The target was an archaeal AtuA-like ferredoxin-fold domain-containing protein.

Target sequence: MDNISIKLSELVHGRSGDKGDKINIALICHKRQWLPLLESVITPELLAKWFKGWSEGPFEVFPVCGVGAVNCLIHNVLQGGGTVSKRIDAQGKAVGQVLLGVEIAIDSKLAKRVGFDPSLL

Starting nanobody, numbered sequentially: QVQLQESGGGLVQPGGSLRLSCAASGRTFGIFRMGWFRQAPGKGREFVASIFNVDGSTDYTDSVKGRFTISRDNAKNTMYLQMNNLKPEDTATYYCARKEGINGRLGESDFDHWGQGTQVTVSS

Predicted starting complex, target first:
């Protein structure tokens, strides 16, 4: 399986917020037809890695096909643990901005199938 | 599995410079911080510097600010610590470390992967 590296912001724009002990993240594809590619990348297992030390889960991913988005829900987020980096830990609002800068591996065959061409970026 | 290998340690006179390298193998994607810790004889490991892979932001312990610079070459999956104006109190075994995830805590227990260490000795 041939993987290529892209920045997440090439696929989506994102918003995030918190409510109680949960963080919600909406990742909205720039083009709705790219949703299968986004779904192949954004999994509960990936979220567990991203939120290690901040949440032990559960982690839920909900596709929203009509919008071309996934909604992510991060449960049981540790409050007040961010004395070293209060911006990310305090409110969860910065998470969406941080995630847009992350490099992810995508399947090049699936990318072609949905019309995502990273060489045009 | 991430494996970390330090290099570049040695003996240097006070006021001298060294550049440490940490080559990482395995995972190159994700959200993580790379960092340097050091341990002097009879002491615990203390945080020196870190770099966040997502935005390149850095943190330094106060005693090295202005003298040490952490950087990362993403293409080579290698982290560097440029150490200038070295002092005898910088003598220690330096360890490369990596922590996964978004959490910004920089304690020794927050880091998941460790190298074997490289010795830096500052002596006249």
């Amino acid at each position: 399986m041939d993987n290529i590296s892209i920045k997440l912001s090439e696929l989506v724009h994102g918003r995030s917020g918190d409510k109680g002990d949960k963080i919600n993240i909406a990742l909205i594809c720039h083009k709705r037809q790219w949703l299968p590619l986004l779904e192949s990348v954004i999994t509960p297992e990936l979220l567990a890695k991203w939120f290690k030390g901040w949440s032990e889960g559960p982690f839920e991913v909900f596709p929203v096909c009509g919008v071309g988005a996934v909604n992510c829900l991060i449960h049981n987020v540790l409050q007040g643990g961010g004395t070293v980096s209060k911006r990310i830990d305090a409110q969860g609002k910065a998470v969406g901005q941080v995630l847009l800068g992350v490099e992810i591996a995508i399947d090049s065959k699936l990318a072609k199938r949905v019309g995502f061409d990273p060489s045009l970026l | 599995q991430v494996q970390l290998q330090e290099s570049g340690g040695g003996l240097v006179q006070p006021g001298g410079s060294l550049r440490l390298s940490c080559a990482a193998s395995g995972r190159t994607f994700g959200i993580f911080r790379m960092g340097w810790f050091r341990q002097a004889p009879g002491k615990g490991r203390e945080f020196v510097a870190s770099i966040f892979n997502v935005d390149g932001s850095t943190d330094y312990t106060d005693s090295v600010k202005g003298r040490f610079t952490i950087s990362r070459d993403n293409a080579k999956n290698t982290m560097y610590l440029q150490m200038n104006n070295l002092k005898p109190e910088d003598t220690a075994t330096y360890y490369c470390a990596r922590k996964e995830g978004i959490n910004g805590r920089l304690g020794e227990s927050d880091f998941d992967h460790w190298g074997q260490g490289t010795q830096v000795t500052v002596s006249s």

All structures and outcomes here were predicted by computation, and none was measured.

Relative to the starting nanobody, which served as the reference, Val54→Ala + Asp112→Gly made the predicted interaction much weaker. Val54 in CDR2 had packed against the target's Val98 and Gly101, while Asp112 in CDR3 formed a salt bridge with its Lys52. The variant had no reliable pose, perhaps because it sacrificed both nonpolar surface and charge. Unless a variant improved on the reference, its swaps were discarded.

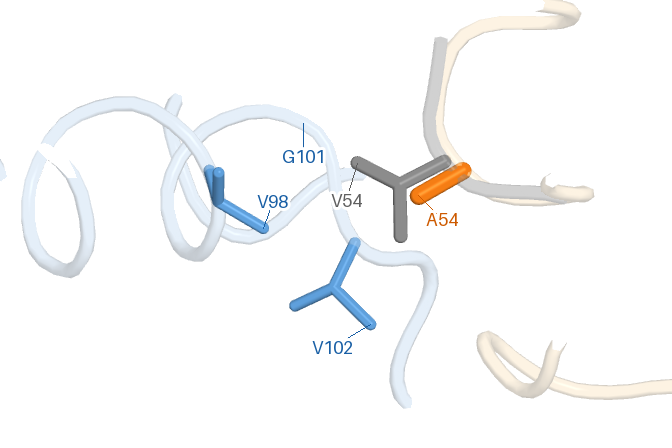
Val54→Ala on the reference pose near target Val98, Gly101 and Val102, with the old side chain gray, the new orange and target residues blue. These views use one predicted model apiece and draw its polar contacts as dashes; a bond that most other predictions lack is treated as absent in the text.

Val54→Phe + Asp112→Gln probably bound far more loosely than the reference, by prediction. Again no binding arrangement was convincing. Neither a smaller nor a larger residue 54 had helped, but both steps also removed the charge facing the target's Lys52, which could have explained both losses.

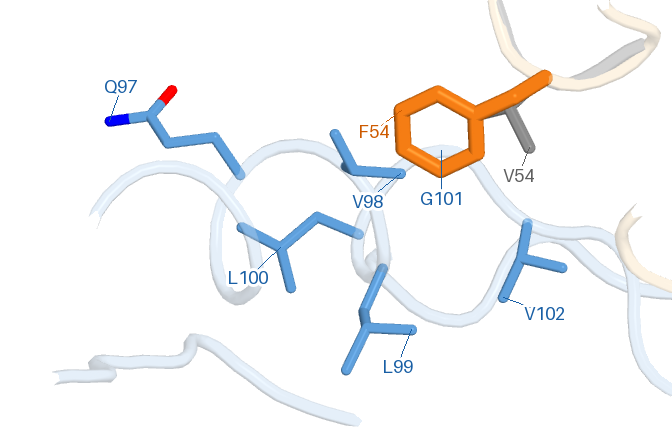
Val54→Phe on the reference pose, beside target residues Gln97 to Val102.

The Phe29→Leu + Arg33→Lys + Ile102→Val variant, modelled with the target, seemed a much weaker binder and could not be placed reliably. In CDR1, Phe29 had rested on the target's Ala105, and Arg33 had only grazed its Ile88. Ile102 in CDR3 had made a backbone hydrogen bond with target Trp50 and packed against Phe51, Trp54 and Ile88. Valine, one carbon shorter, may have underfilled that hydrophobic patch.

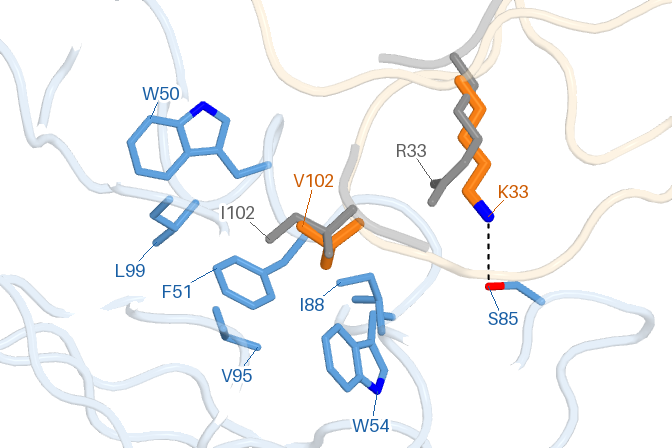
Ile102→Val and Arg33→Lys near target Trp50, Phe51, Trp54 and Ile88.

Gly30→Ser + Ile31→Leu + Asn53→Thr ranked as a large predicted gain and became the reference. The pose shifted. Ser30 hydrogen-bonded to the target's Trp50, where glycine had offered no side chain. Residue 31 exchanged packing on target Trp50 and Val102 for a backbone bond with Glu103, and Thr53 packed on that glutamate, whereas asparagine had lacked a steady partner.

Binder Phe29 now bonded backbone to backbone with the target's Ala105, and binder Arg27 left the like-charged target Lys49. Pairing CDR1 with a target strand plausibly helped, although no single swap could be credited.

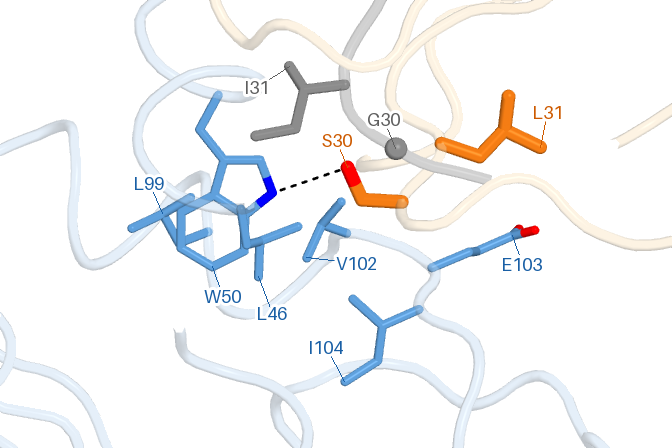
Gly30→Ser and Ile31→Leu near target Trp50, Val102 and Glu103.

Against this reference, Phe29→Ile + Ile102→Lys + Arg105→Gln greatly weakened the computed interaction, leaving no dependable pose. Phe29 had packed on the target's Leu46 and Lys49, and Arg105 on its Gly53. The likeliest culprit was Lys102, since burying a charge among the target's Phe51, Trp54, Val98 and Leu99 would be costly.

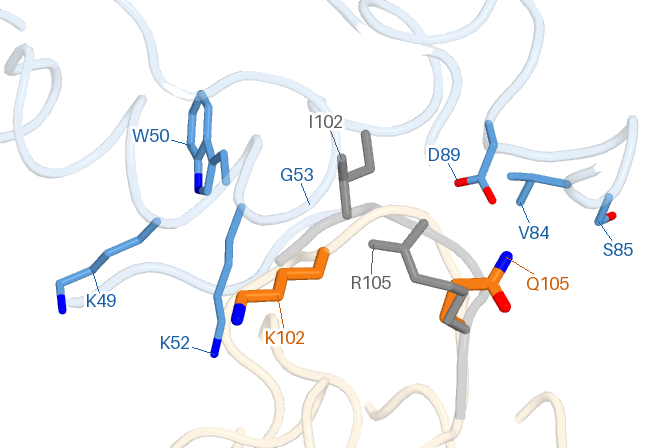
Ile102→Lys and Arg105→Gln on the reference pose near target Trp50, Lys52 and Gly53.

Arg27→Tyr + Thr28→Ser + Leu31→Ile was expected to bind far more loosely. Residues 27 and 28 lost touch with the target's Ser5 and Ala105. The pose shifted, and Ile31 returned to target Trp50 and Val102. The hydrogen bonds from binder residues 29, 30 and 31 all disappeared, supporting the idea that this network mattered.

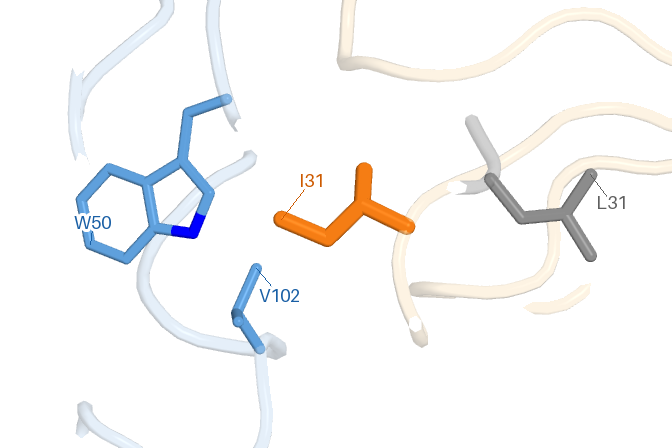
Leu31→Ile near target Trp50 and Val102, with the old binder laid onto the new pose.

The modelled Ser30→Thr + Ser109→Ala variant appeared to bind much more weakly, with its position uncertain. Ser30 had bonded to the target's Trp50, and the backbone of Ser109 in CDR3 to its Lys52. Threonine retained a hydroxyl and alanine retained the backbone, so the contacts did not readily explain the loss.

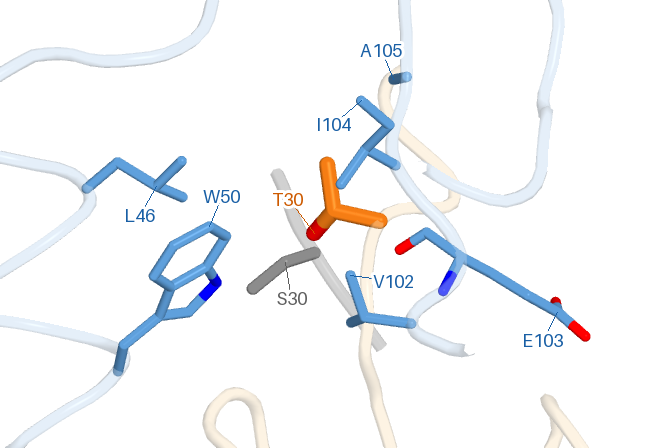
Ser30→Thr on the reference pose near target Leu46, Trp50 and Glu103.

Phe29→Ser + Ser30→Met + Asn103→His counted as a heavy loss in predicted binding and yielded no trustworthy pose. The swaps removed the ring lying on the target's Leu46, the hydroxyl facing its Trp50, and a CDR3 amide that had bonded to its Lys52 backbone and packed on its Trp54. Any of these could have contributed.

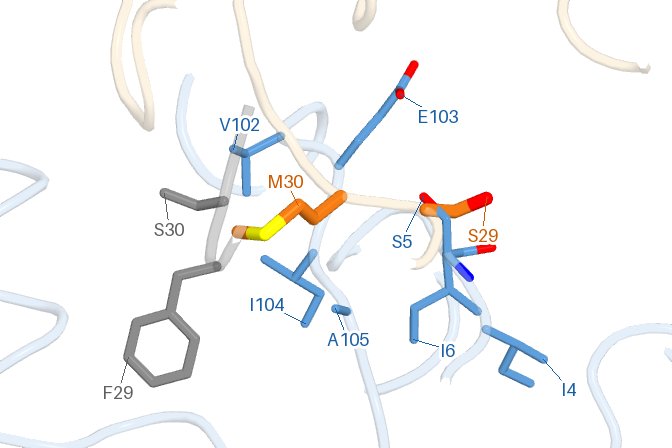
Ser30→Met and Phe29→Ser on the reference pose near target Val102 to Ala105.

Compared with the reference, Arg27→Ile + Leu31→Ile + Phe52→Trp made predicted binding much weaker. Ile27 packed on the target's Met1 instead of Ser5, and Trp52 settled on its Val98, which phenylalanine had only brushed. Binder Phe29 lost target Leu46, but Ile31 kept the backbone bond to Glu103. These modest changes left so large a drop unexplained.

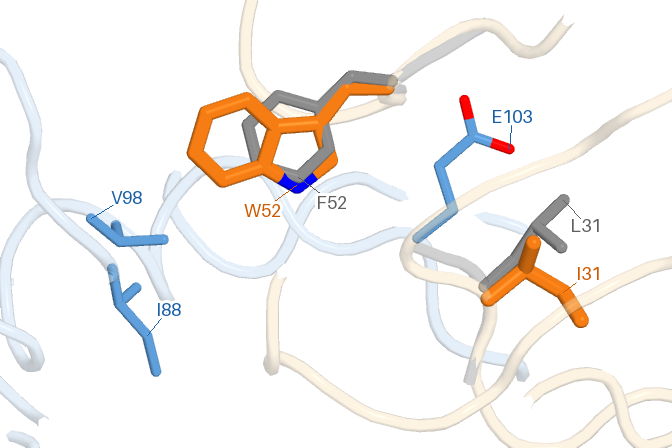
Phe52→Trp and Leu31→Ile near target Ile88, Val98 and Glu103.

With Ser30→Gly + Ile102→Leu, the computed binding looked far looser. Leu102 kept its backbone bond to the target's Trp50 and still occupied the hydrophobic patch. Gly30 took over the backbone bond to target Glu103 from Leu31, while Phe29 lost its bond to target Ala105. This suggested that Ser30 helped hold CDR1 in register, though leucine's different shape could also have hurt.

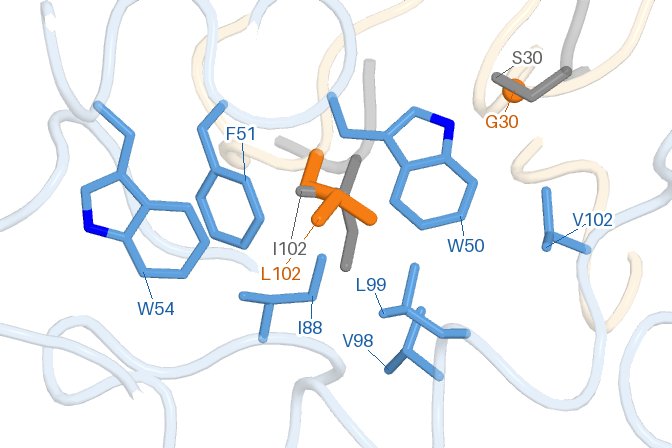
Ile102→Leu and Ser30→Gly near target Trp50, Phe51, Trp54 and Leu99.

The Glu100→Leu + Gly101→Trp variant seemed a far poorer binder in the model and found no credible pose. Leucine could not reproduce the salt bridge from Glu100 in CDR3 to the target's Lys49. Tryptophan may also have crowded the target's Lys49 and Trp50, which glycine had just skimmed.

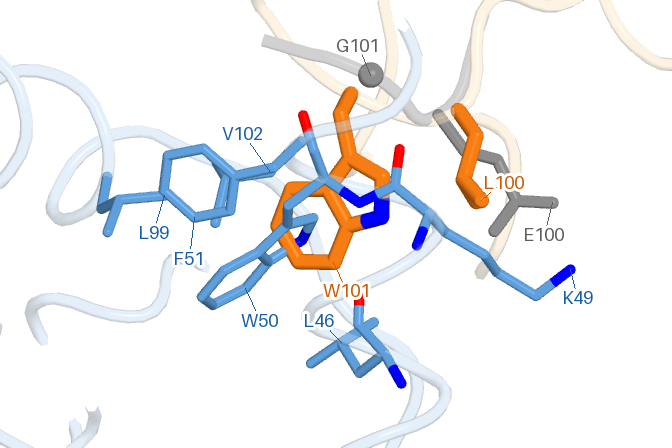
Gly101→Trp and Glu100→Leu on the reference pose near target Lys49 and Trp50.

Phe29→Val + Ser57→Arg + Gly104→Asn ranked as a gain in predicted binding and became the reference. Val29 gave up packing on the target's Leu46 and Lys49 but kept the backbone bond to Ala105, so the ring was dispensable in this combination. Arg57 in CDR2 reached the target's Gln91, where serine had no steady contact, and Asn104 in CDR3 lightly touched its Ile88 to Ala90. Binder Thr53 gained hydrogen bonds with target Lys7 and Gly101, which may have outweighed some packing lost by binder Phe32.

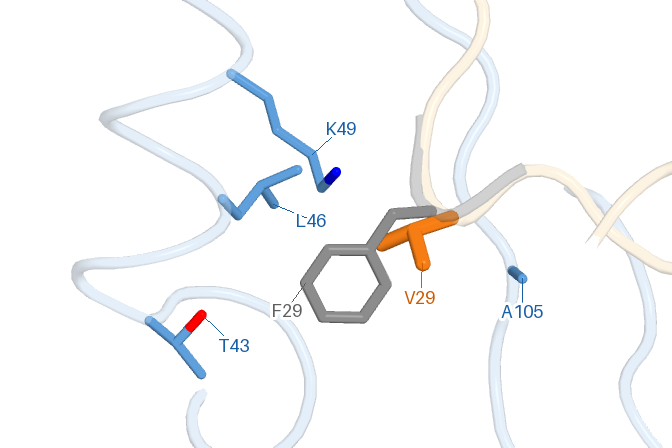
Phe29→Val near target Leu46, Lys49 and Ala105.

Relative to that reference, Thr53→Leu + Asn103→Leu + Arg105→Tyr sharply weakened the predicted interaction, and the pose became unreliable. Arg105 had been peripheral, but the side chains of Thr53 and Asn103 had bonded to the target backbone at Gly101 and Lys52, respectively. Leucine could supply neither bond, a plausible reason for the loss.

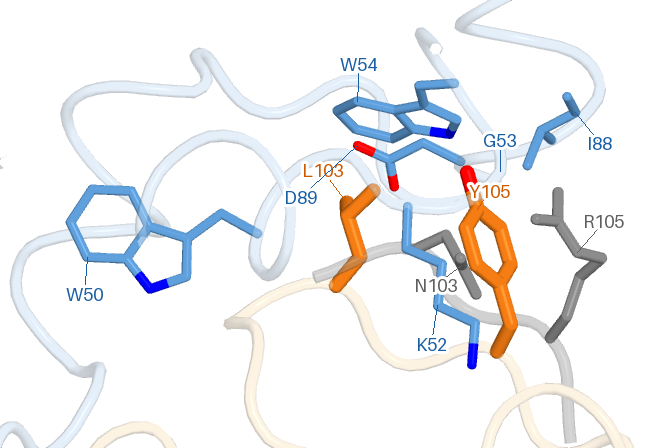
Arg105→Tyr and Asn103→Leu on the reference pose near target Lys52, Gly53 and Trp54.

Ser30→Phe + Arg57→His + Ser109→Glu was likewise predicted to be far looser, with no well-defined pose. Phenylalanine removed the hydroxyl that bonded to the target's Trp50, and histidine may have fallen short of its Gln91. Residue 109 had bonded to target Lys52 through its backbone, which glutamate could in principle still do.

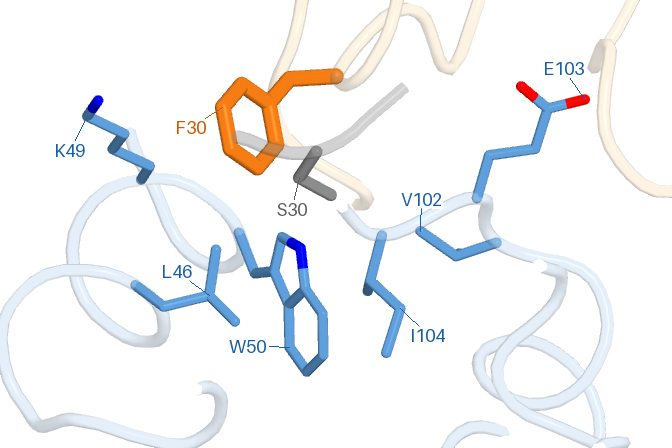
Ser30→Phe near target Leu46, Lys49 and Trp50.

Modelled with the target, the Arg27→Phe + Val29→Trp + Ser109→Trp variant seemed much weaker and lacked a convincing placement. Phe27 could not replace arginine's hydrogen bond to the backbone of target Asn3. The bulky tryptophans may have disturbed the backbone bonds from residues 29 and 109 to the target's Ala105 and Lys52.

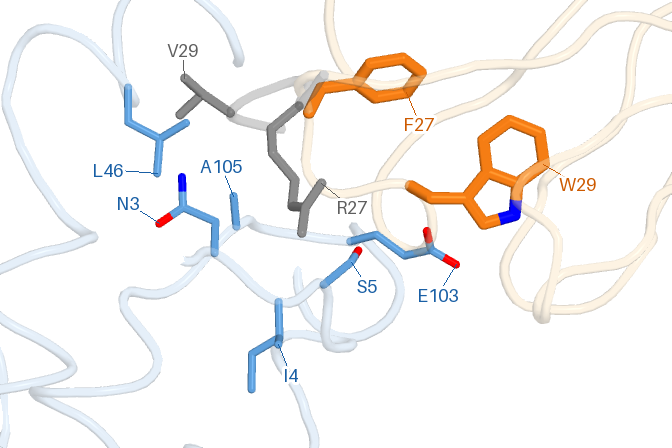
Val29→Trp and Arg27→Phe on the reference pose near target Asn3, Leu46 and Ala105.

Ser30→Phe + Thr53→Asp + Arg57→Trp amounted to a large predicted loss. In a shifted pose, Phe30 packed on the target's Leu46 and Lys49, and Trp57 on its Arg87. Asp53 had no steady contact, perhaps being repelled by target Glu103. Binder residues 29 and 31 lost their backbone bonds, and the new contacts apparently did not compensate.

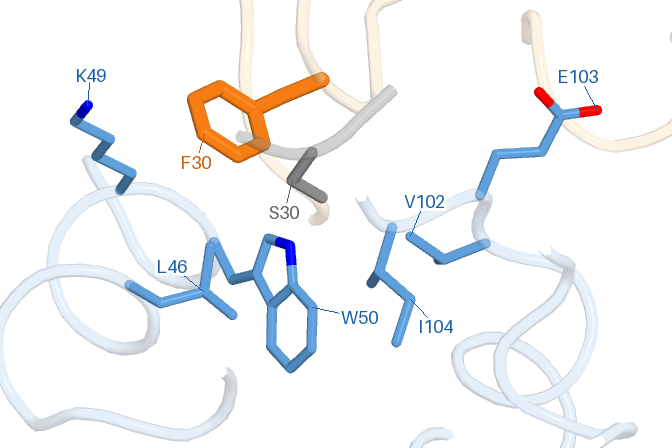
Ser30→Phe with target Leu46, Lys49, Trp50 and Glu103.

Against the reference, Phe52→Asn + Ser109→Glu strengthened the predicted interaction, and both swaps were kept. Residue 52 had no steady target contact before or after, and Glu109 preserved the backbone bond to the target's Lys52, so the contacts did not explain the gain. Glu109 was evidently acceptable here, casting suspicion on its companions in the earlier step, Phe30 and His57.

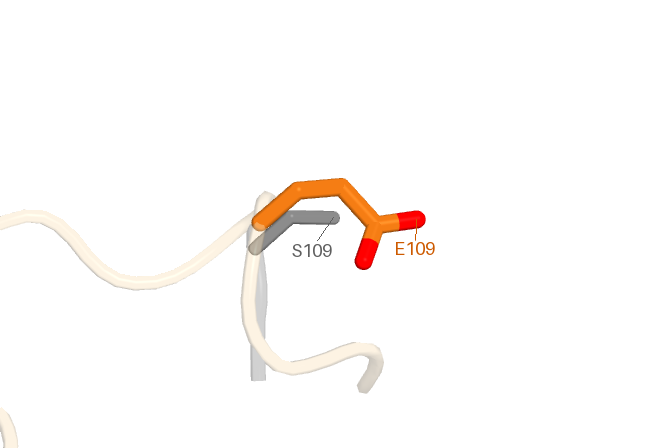
Ser109→Glu, with no target residue close enough to be drawn.

This variant was the best overall, with a confidently modelled interface and predicted binding far stronger than at the start. It carried Phe29→Val + Gly30→Ser + Ile31→Leu + Phe52→Asn + Asn53→Thr + Ser57→Arg + Gly104→Asn + Ser109→Glu.

Final sequence: QVQLQESGGGLVQPGGSLRLSCAASGRTVSLFRMGWFRQAPGKGREFVASINTVDGRTDYTDSVKGRFTISRDNAKNTMYLQMNNLKPEDTATYYCARKEGINNRLGEEDFDHWGQGTQVTVSS

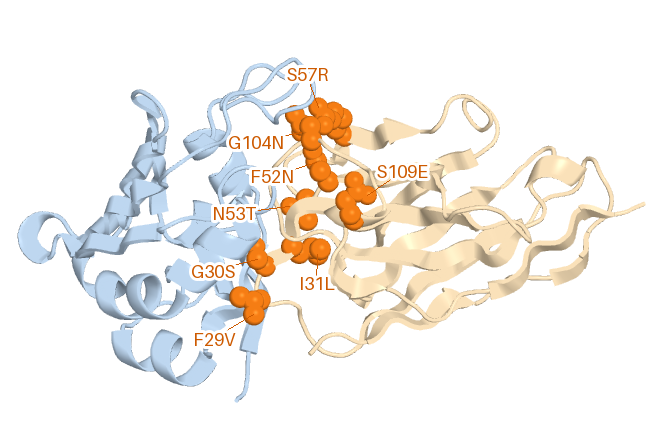
The final complex, with the target pale blue, the binder pale orange and side chains that differ from the start as orange spheres.

The predictions favored a CDR1 whose Val29 and Leu31 paired backbones with the target's Ala105 and Glu103, with a small hydroxyl at Ser30 for its Trp50. In CDR2, they favored a compact polar Thr53 bonding to target Lys7 and Gly101. In CDR3, hydrophobic Ile102 lay against the target's Trp50, Phe51, Trp54 and Leu99, and the Asn103 amide bonded to its Lys52 backbone. Acidic binder residues Asp55, Glu100 and Asp112 met target Lys93, Lys49 and Lys52, respectively, while framework Arg72 met target Glu103.

Because swaps always came in groups, individual preferences remained inferences. The predictions argued against enlarging or removing the binder's side chain at 30, replacing Ile102, neutralizing Glu100 or Asp112, and trading the hydrogen bonds of residues 53 and 103 for hydrophobic bulk.